Designing a nanobody against a Lon domain protein

The target is a peptidase S16, Lon domain protein from Alphaproteobacteria: MLPYFQDMSHPIDPPEDLPLFPLQGVILLPGEILPLNVFEPRYLNMLDDVRRGSGHLGIIQSRSGTDLQQPVLAGTGSVGRLKQWQETGDGRYLISLVGISRFRLVREVERQTPYRVATVDYSLYRDDRLPRAAIEGDHDRLLQLLQAWFKAEDLTADWDSVRATPLATLVDQLSMSAPFPSDDRQALLEARGPAQRLTLILALLAERIAGEAGGAMH

The starting nanobody, numbered sequentially along its chain like the target: QVKLEESGGGSVQAGGSLRLSCAASGHDFRAYSMGWFRQVPGKEREGVARINIFLRITWYADSVRDRFTISQDNAKNTVYLQMNSLKLEDTAIYYCTLGPQSFTSIIEKDLVWGQGTQVTVSS

Modelled complex:
Amino acid sequence: MLPYFQDMSHPIDPPEDLPLFPLQGVILLPGEILPLNVFEPRYLNMLDDVRRGSGHLGIIQSRSGTDLQQPVLAGTGSVGRLKQWQETGDGRYLISLVGISRFRLVREVERQTPYRVATVDYSLYRDDRLPRAAIEGDHDRLLQLLQAWFKAEDLTADWDSVRATPLATLVDQLSMSAPFPSDDRQALLEARGPAQRLTLILALLAERIAGEAGGAMH
Amino acid sequence: QVKLEESGGGSVQAGGSLRLSCAASGHDFRAYSMGWFRQVPGKEREGVARINIFLRITWYADSVRDRFTISQDNAKNTVYLQMNSLKLEDTAIYYCTLGPQSFTSIIEKDLVWGQGTQVTVSS
């Protein structure tokens, strides 16, 4: 590998054909970071190809109840740019992806690879590559719901730090990290932007707190 | 390679205190969690404490809640485990761990592990 390609810190446009990493329950939002521990042989192969190629891969949910070898994929995913990759000493990699843009899945394409590749369409999500705008919203209500939820889950937080987090960032971090069911997480991905995600998160947290008697998720 | 460097282990009398440190290198840890597992030889590892680095959300095992405190220094990429009121049953090898940011249980296979540091509590 030529060192010049290893120093690709300059932004490049994401390709229209992407290698895909299907992951149930996982989304990637623009401007956010997704850490992954890559250990499956086909995805180790994909990581090597991505490192030598465009530096981009698609994160997309697989749908529940489908063939685990060839799961049916959601219609919307995200392209991530490989920001960091480090071997963990046992032949696996810890990687970080930065979210560049959401995409619509157009079609899968045939390749001579152990991983899936698809043609994707970014046109609905042109604003995803712009800096994240600040949003207005009910920040106090969000914190109240988080505090109530954390008390029920035996979680704690540095609430001054949480309060100091910009609302759009907090919303997007929660969309990726909070333990919402896969369909709800997909709805969070597909919401137009952080303001709409805030509205949805407020409803989801309120429902979760109200429904403590049903610990099992649907 | 990602490296986790534990320090601060040692021997202490029951009721005493120790502070473990774990320095992580080579990454932007914004979307990560760090934490501690412990293992008594011959037994399964068990989770002790965890912190989400950016949001500073913490979790503690029931056996250590109110006695142990996890904290962080982002400028040094370091997390700490302050262990107070130590008991004989806290004797174990303590492992620093690094994984994805999460609000739920972390599956061990998804973690990067340090080499471990011995904590011995004596009567």

Every structure here, and every gain, loss or tie, is computed rather than measured.

Q: What happens if we change the binder's isoleucine 57 to valine, in CDR2?

A: The design ranks about the same. Valine keeps the contact with target Phe150 and adds Leu155, so either branched hydrophobic residue seems to suit this nonpolar patch. The starting design stays.

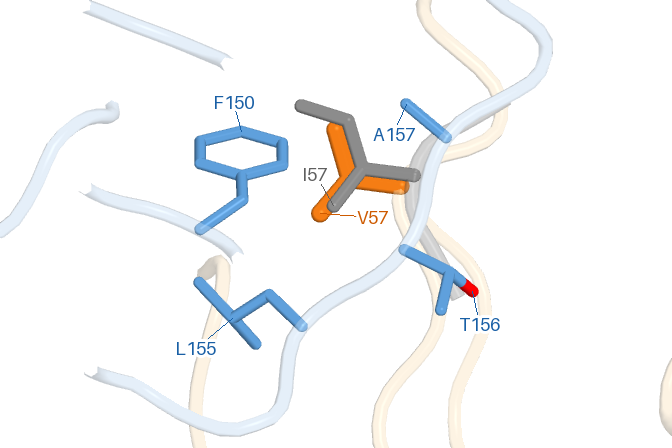
Isoleucine 57 to valine near target Phe150 and Leu155, with the old side chain gray, the new one orange and target residues blue. Each close-up shows one of several predicted models, with close polar atoms joined by dashes; a bond that most other predictions lack is treated as absent in the text.

Q: How about aspartate 28 to tyrosine and alanine 31 to methionine in CDR1, with arginine 56 to phenylalanine in CDR2?

A: Computed binding goes down sharply, and the model cannot place the binder reliably. Asp28 had a salt bridge with target Lys83, Arg56 had one with target Asp158, and Ala31 sat against target Ile33 and Pro35. Lost charge pairs or added bulk could be responsible, but we cannot separate them.

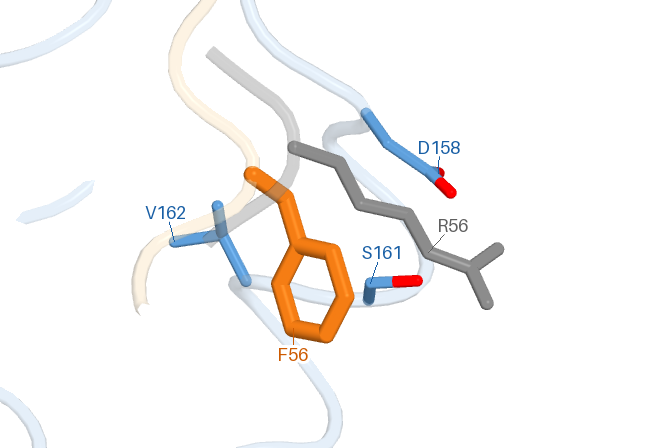
Arginine 56 to phenylalanine near target Asp158, Ser161 and Val162.

Q: Suppose we combine arginine 30 to serine in CDR1 with phenylalanine 54 to arginine and isoleucine 57 to valine in CDR2?

A: This ranks better and becomes the best design so far. Arg30 only grazed target Gln173, and serine makes no lasting contact. Position 54 keeps target Gln173 but leaves Thr165 and Thr169, while Val57 again adds Leu155. Elsewhere, binder Phe103 gains a backbone hydrogen bond with target Ser177. Valine alone was neutral, and no single mutation can claim the gain.

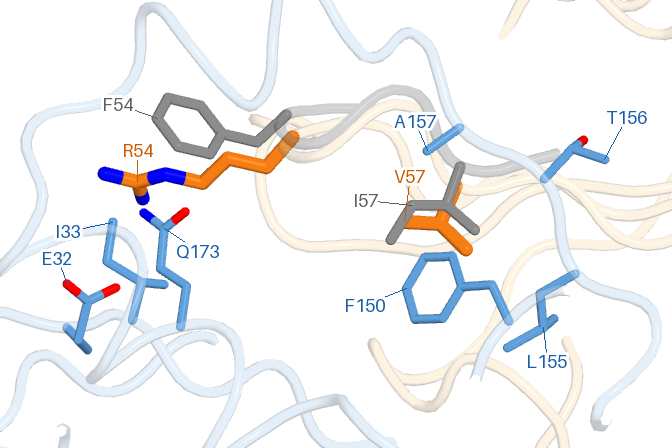
Isoleucine 57 to valine and phenylalanine 54 to arginine, with target Glu32, Phe150, Leu155 and Gln173.

Q: What does tyrosine 32 to valine do in CDR1?

A: Computed binding goes up, and we carry valine forward. Tyrosine touched target Pro35 and Leu94 and hydrogen-bonded to the Ile95 backbone, whereas valine keeps only Pro35. However, binder His27 now lies against target Ile95 and hydrogen-bonds to Ser96. The smaller residue may give the loop room to settle.

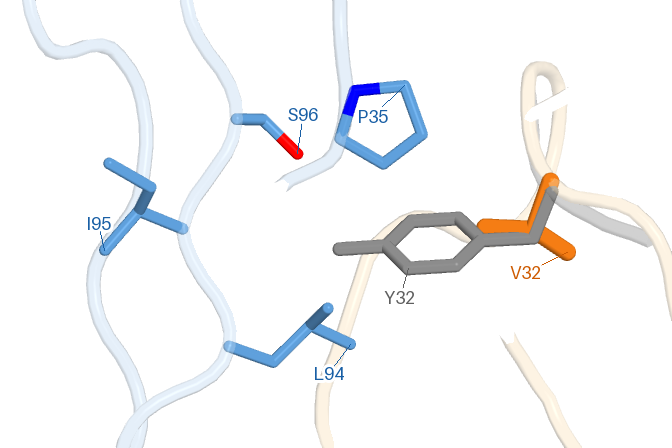
Tyrosine 32 to valine beside target Pro35, Leu94, Ile95 and Ser96.

Q: And glycine 26 to arginine, in the same loop?

A: By the model, the design is far less likely to bind. Glycine hardly met the target. Arg26 makes a backbone hydrogen bond to target Gln86, but binder Gln1 loses its own, and His27 leaves target Gln84 and Ile95. Glycine's flexibility may be what lets its neighbour fit.

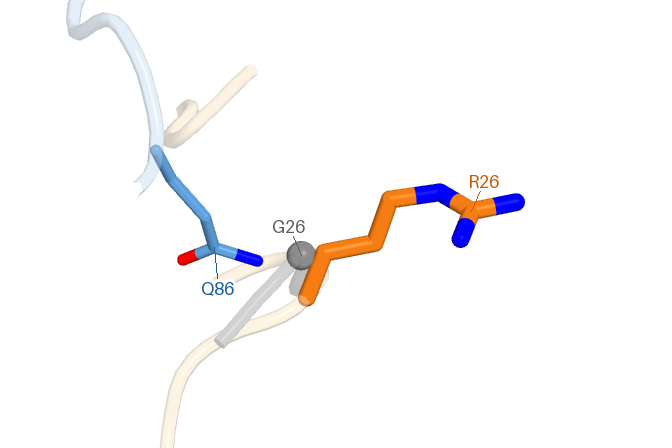
Glycine 26 to arginine near target Gln86.

Q: What if we change arginine 54 to phenylalanine, its original identity?

A: The ranking hardly moves. In the best design so far, Arg54 forms a salt bridge with target Glu32. Phenylalanine trades that for contact with Thr169, and both touch Gln173, suggesting that the charge pair is dispensable. Arginine stays.

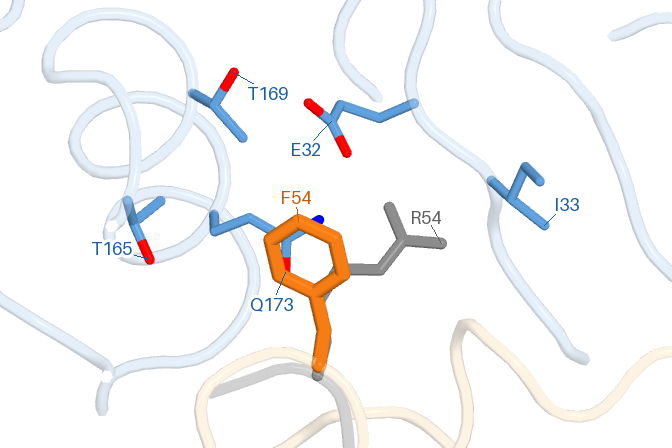
Arginine 54 to phenylalanine near target Glu32, Thr169 and Gln173.

Q: How does the binder take aspartate 28 to proline, with leucine 98 to isoleucine and aspartate 110 to serine in CDR3?

A: It ranks worse. Pro28 loses the backbone hydrogen bond to target Gln84, plausibly because proline has no amide hydrogen to donate. Ile98 only skims target Leu94, where leucine fitted closely, and position 110 remains marginal. Either loss could matter.

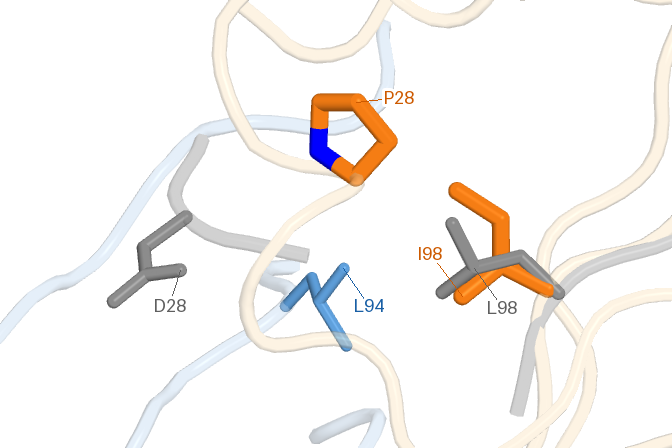
Aspartate 28 to proline and leucine 98 to isoleucine, with target Leu94 and the old binder laid onto the new pose.

Q: What follows from leucine 55 to phenylalanine in CDR2?

A: Computed binding goes down. The ring keeps leucine's contacts with target Leu170 and Gln173 and adds Val162, along with a backbone hydrogen bond to Asp158. Yet binder Arg54 loses its salt bridge, and Gln101 alters its bonding to target Ser177. The extra bulk may shift the binder, though the contacts give no clear explanation.

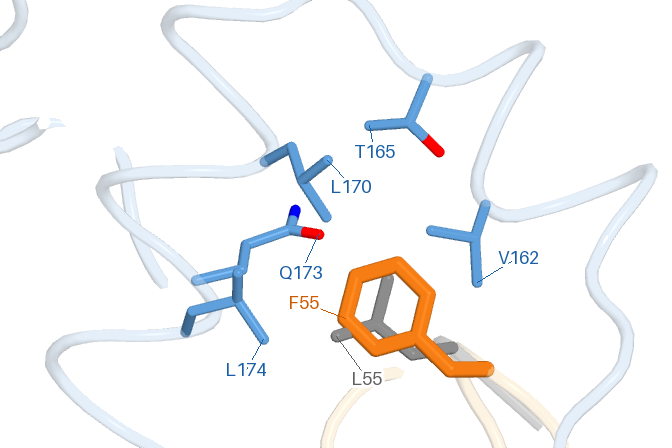
Leucine 55 to phenylalanine among target Val162, Leu170 and Gln173.

Q: Now take arginine 54 to asparagine, with glutamine 101 to arginine and leucine 111 to glutamine in CDR3. What happens?

A: Computed binding holds level, so none is kept. Asn54 gives up the salt bridge with target Glu32, and Arg101 takes it over, also reaching Ile33 and Met176. Position 111 keeps its backbone hydrogen bond to target Asn37. Moving the positive charge may simply be an even trade.

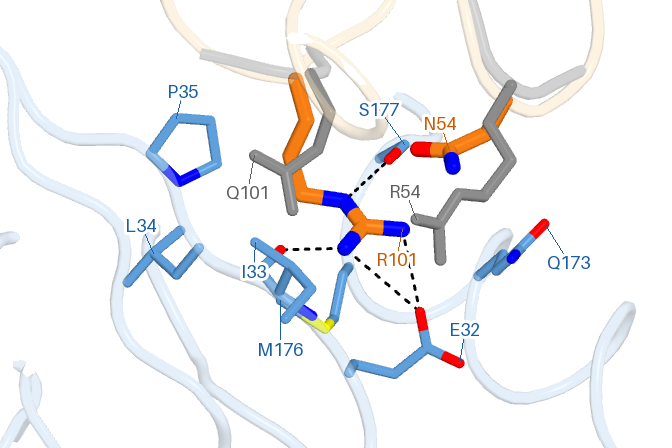
Glutamine 101 to arginine and arginine 54 to asparagine near target Glu32, Ile33, Met176 and Ser177.

Q: What about proline 100 to arginine in CDR3?

A: The model finds this more likely to bind, making it the best design so far. Proline just brushed target Pro35, while arginine rests against both Pro35 and Val26. Binder Asp28 also regains its salt bridge with target Lys83. Arginine finds no charged partner, so its long hydrocarbon stem, or a freer backbone, may be what helps.

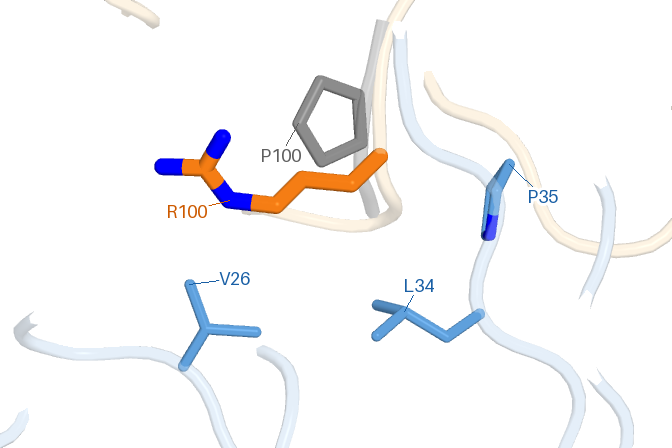
Proline 100 to arginine beside target Val26 and Pro35.

Q: Where does threonine 58 to tyrosine, in CDR2, leave us?

A: At about the same rank, so threonine stays. Tyrosine replaces a side-chain hydrogen bond to target Thr156 with packing against Thr156 and Ala157. The backbone hydrogen bond to Thr156 survives, and probably matters more than either side chain.

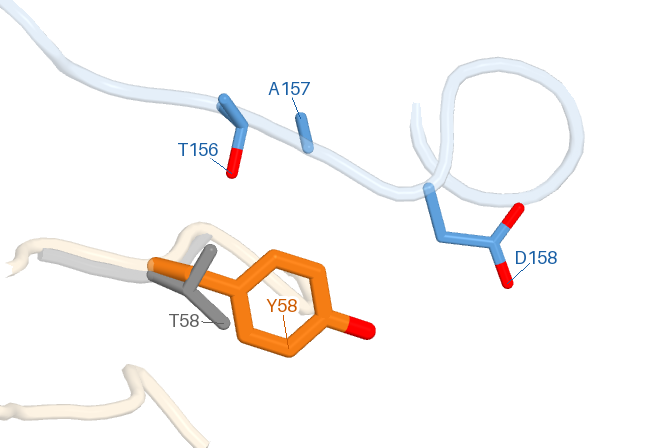
Threonine 58 to tyrosine along target Thr156, Ala157 and Asp158.

Q: What is the effect of phenylalanine 103 to histidine in CDR3?

A: The design ranks far worse. Phenylalanine nestled among target Phe150, Leu155, Leu174, Ser177 and Ala178, with a backbone hydrogen bond to Ser177. Histidine touches only Leu155 and Pro179, and binder Gln101 loses its hydrogen bonds too. A smaller, polar ring seems a poor match for this greasy pocket.

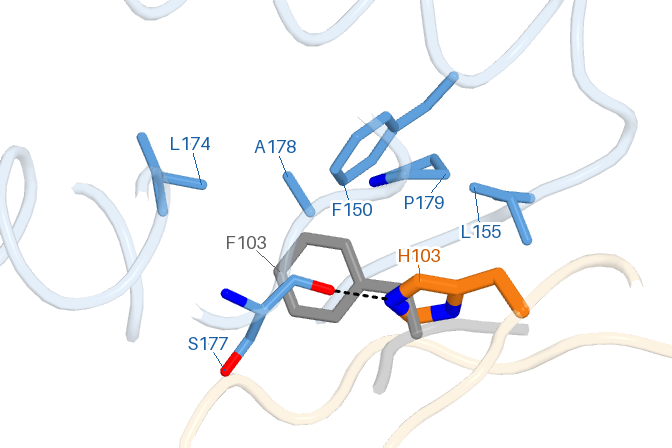
Phenylalanine 103 to histidine among target Phe150, Leu155, Leu174 and Pro179.

Q: Consider asparagine 52 to tyrosine and arginine 56 to isoleucine in CDR2, plus serine 102 to asparagine in CDR3. How do they fare?

A: Computed binding falls steeply. Positions 52 and 102 had little target contact and still do, while Ile56 keeps the backbone bond to target Asp158. Elsewhere, binder Arg100 leaves target Val26 and Gln101 loses its bond to Ile33. CDR3 may be displaced, but we cannot say by which mutation.

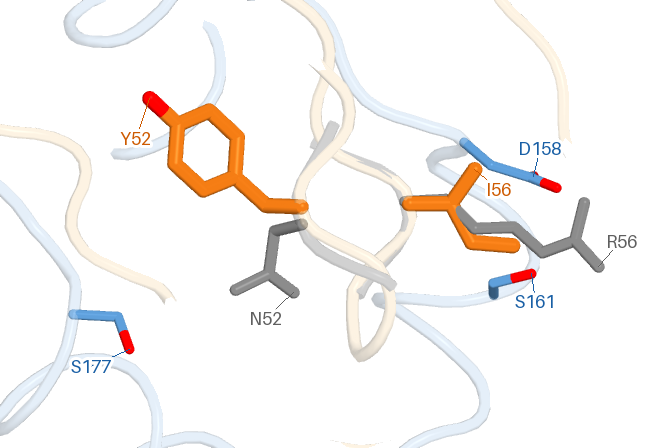
Arginine 56 to isoleucine and asparagine 52 to tyrosine, with target Asp158, Ser161 and Ser177.

Q: What of serine 30 to valine, valine 57 to tryptophan and leucine 111 to histidine, spread across the CDRs?

A: Binding becomes far less likely by the model, which finds no dependable arrangement for the complex. Ser30 was peripheral, and Leu111 bonded to target Asn37 through its backbone. Tryptophan may be too large for valine's place against target Phe150 and Leu155, though that is only a guess.

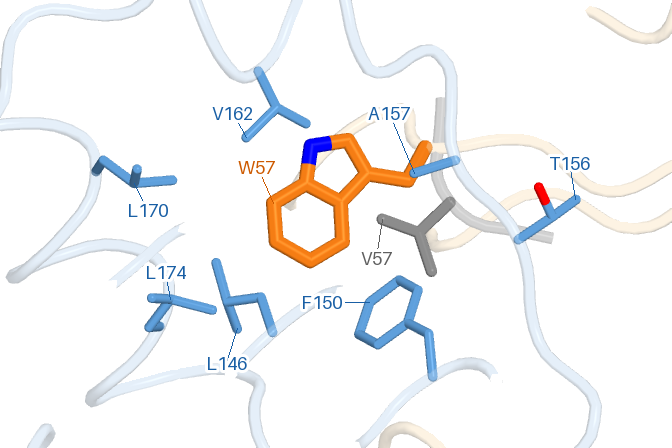
Valine 57 to tryptophan near target Phe150, Thr156 and Ala157.

Q: And phenylalanine 29 to leucine and alanine 31 to leucine in CDR1, together with valine 57 to tyrosine?

A: This ranks far worse. Leu31 still meets target Ile33 and Tyr57 still meets Phe150 and Leu155, while position 29 loses a faint touch on Leu94. Binder His27 leaves target Ile95 and Asp28 loses its salt bridge, so a reshaped CDR1 is one possible cause.

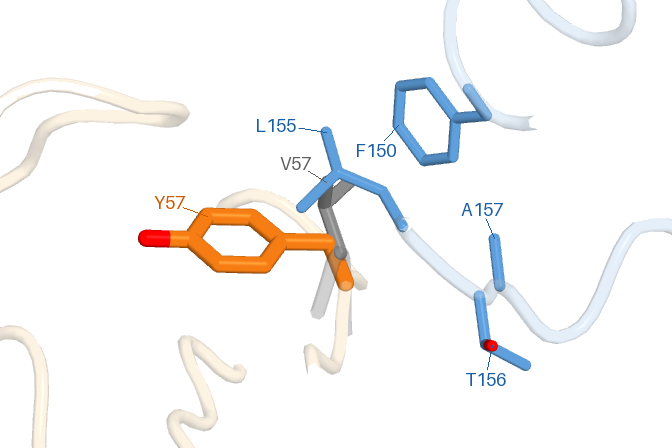
Valine 57 to tyrosine beside target Phe150 and Leu155.

Q: What does serine 30 to phenylalanine do on its own?

A: Computed binding goes down. Serine lightly touched target Ile33, and the ring finds no stable partner. Binder His27 and Asp28 both lose hold of target Gln84, and Arg54 loses its salt bridge. Bulk here seems to unsettle the neighbours.

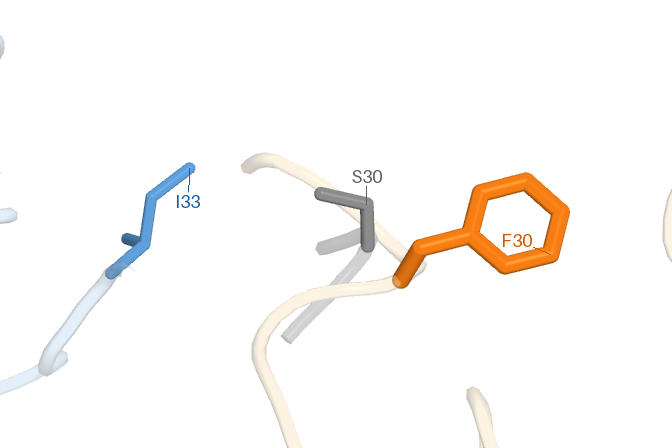
Serine 30 to phenylalanine near target Ile33.

Q: What comes of valine 57 to leucine, with glycine 99 to phenylalanine and glutamine 101 to valine in CDR3?

A: The ranking drops a long way. Leu57 keeps valine's contacts, and Phe99 loses glycine's slight touch on target Pro35. Val101 trades hydrogen bonds to target Ile33 and Ser177 for packing against Leu34, Pro35 and Ser177. Binder Phe103 also slips off target Phe150, so the mutations together may distort CDR3.

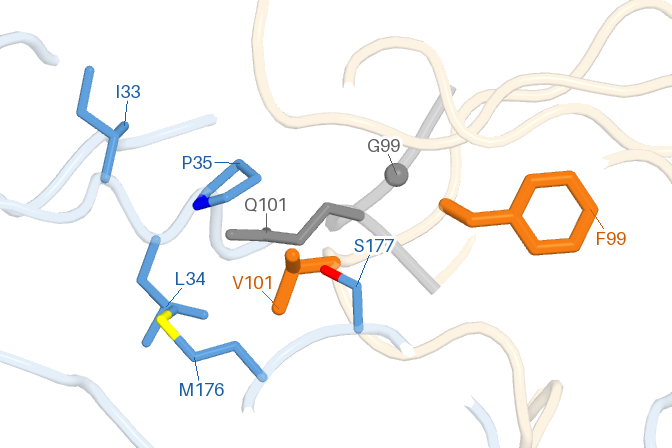
Glutamine 101 to valine and glycine 99 to phenylalanine near target Ile33, Leu34, Pro35 and Ser177.

The best design overall carries arginine 30 to serine, tyrosine 32 to valine, phenylalanine 54 to arginine, isoleucine 57 to valine and proline 100 to arginine. It ranks far better than the start, and its interface is predicted with confidence.

Its sequence is: QVKLEESGGGSVQAGGSLRLSCAASGHDFSAVSMGWFRQVPGKEREGVARINIRLRVTWYADSVRDRFTISQDNAKNTVYLQMNSLKLEDTAIYYCTLGRQSFTSIIEKDLVWGQGTQVTVSS

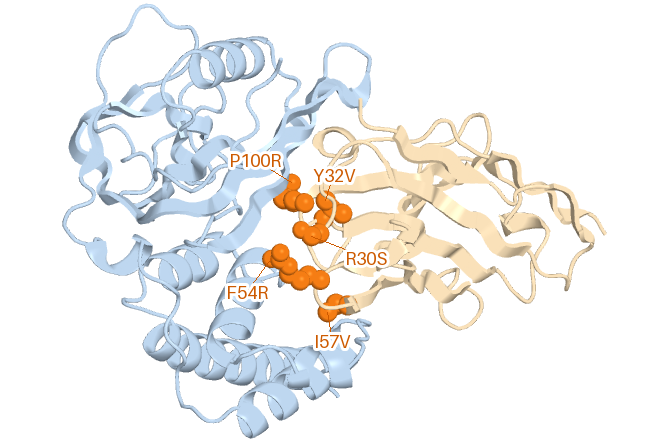
The final complex, with the target pale blue, the binder pale orange and side chains that differ from the start as orange spheres.

So what does this target want? The predictions favor a hydrophobic ring at binder position 103, set among target Phe150, Leu155 and Leu174, with valine or isoleucine nearby at 57 and leucine at 55. They favor valine at 32 and arginine at 100, both against target Pro35. The best design also uses His27 and Asp28 to grip the target strands around Gln84 and Leu94, Gln101 to hydrogen-bond with Ile33 and Ser177, and the backbone at 56 and 58 to pair with Asp158 and Thr156. Side chains at 54 and 58 have some latitude.

The predictions argue against histidine at 103, arginine in place of Gly26, and phenylalanine at 30 or 55. Replacing Asp28 or Arg56, or enlarging 31, 57 or 99, ranked poorly only in combinations, so those warnings are less certain. Above all, the predictions favor mutations that leave the neighbouring loop contacts well seated.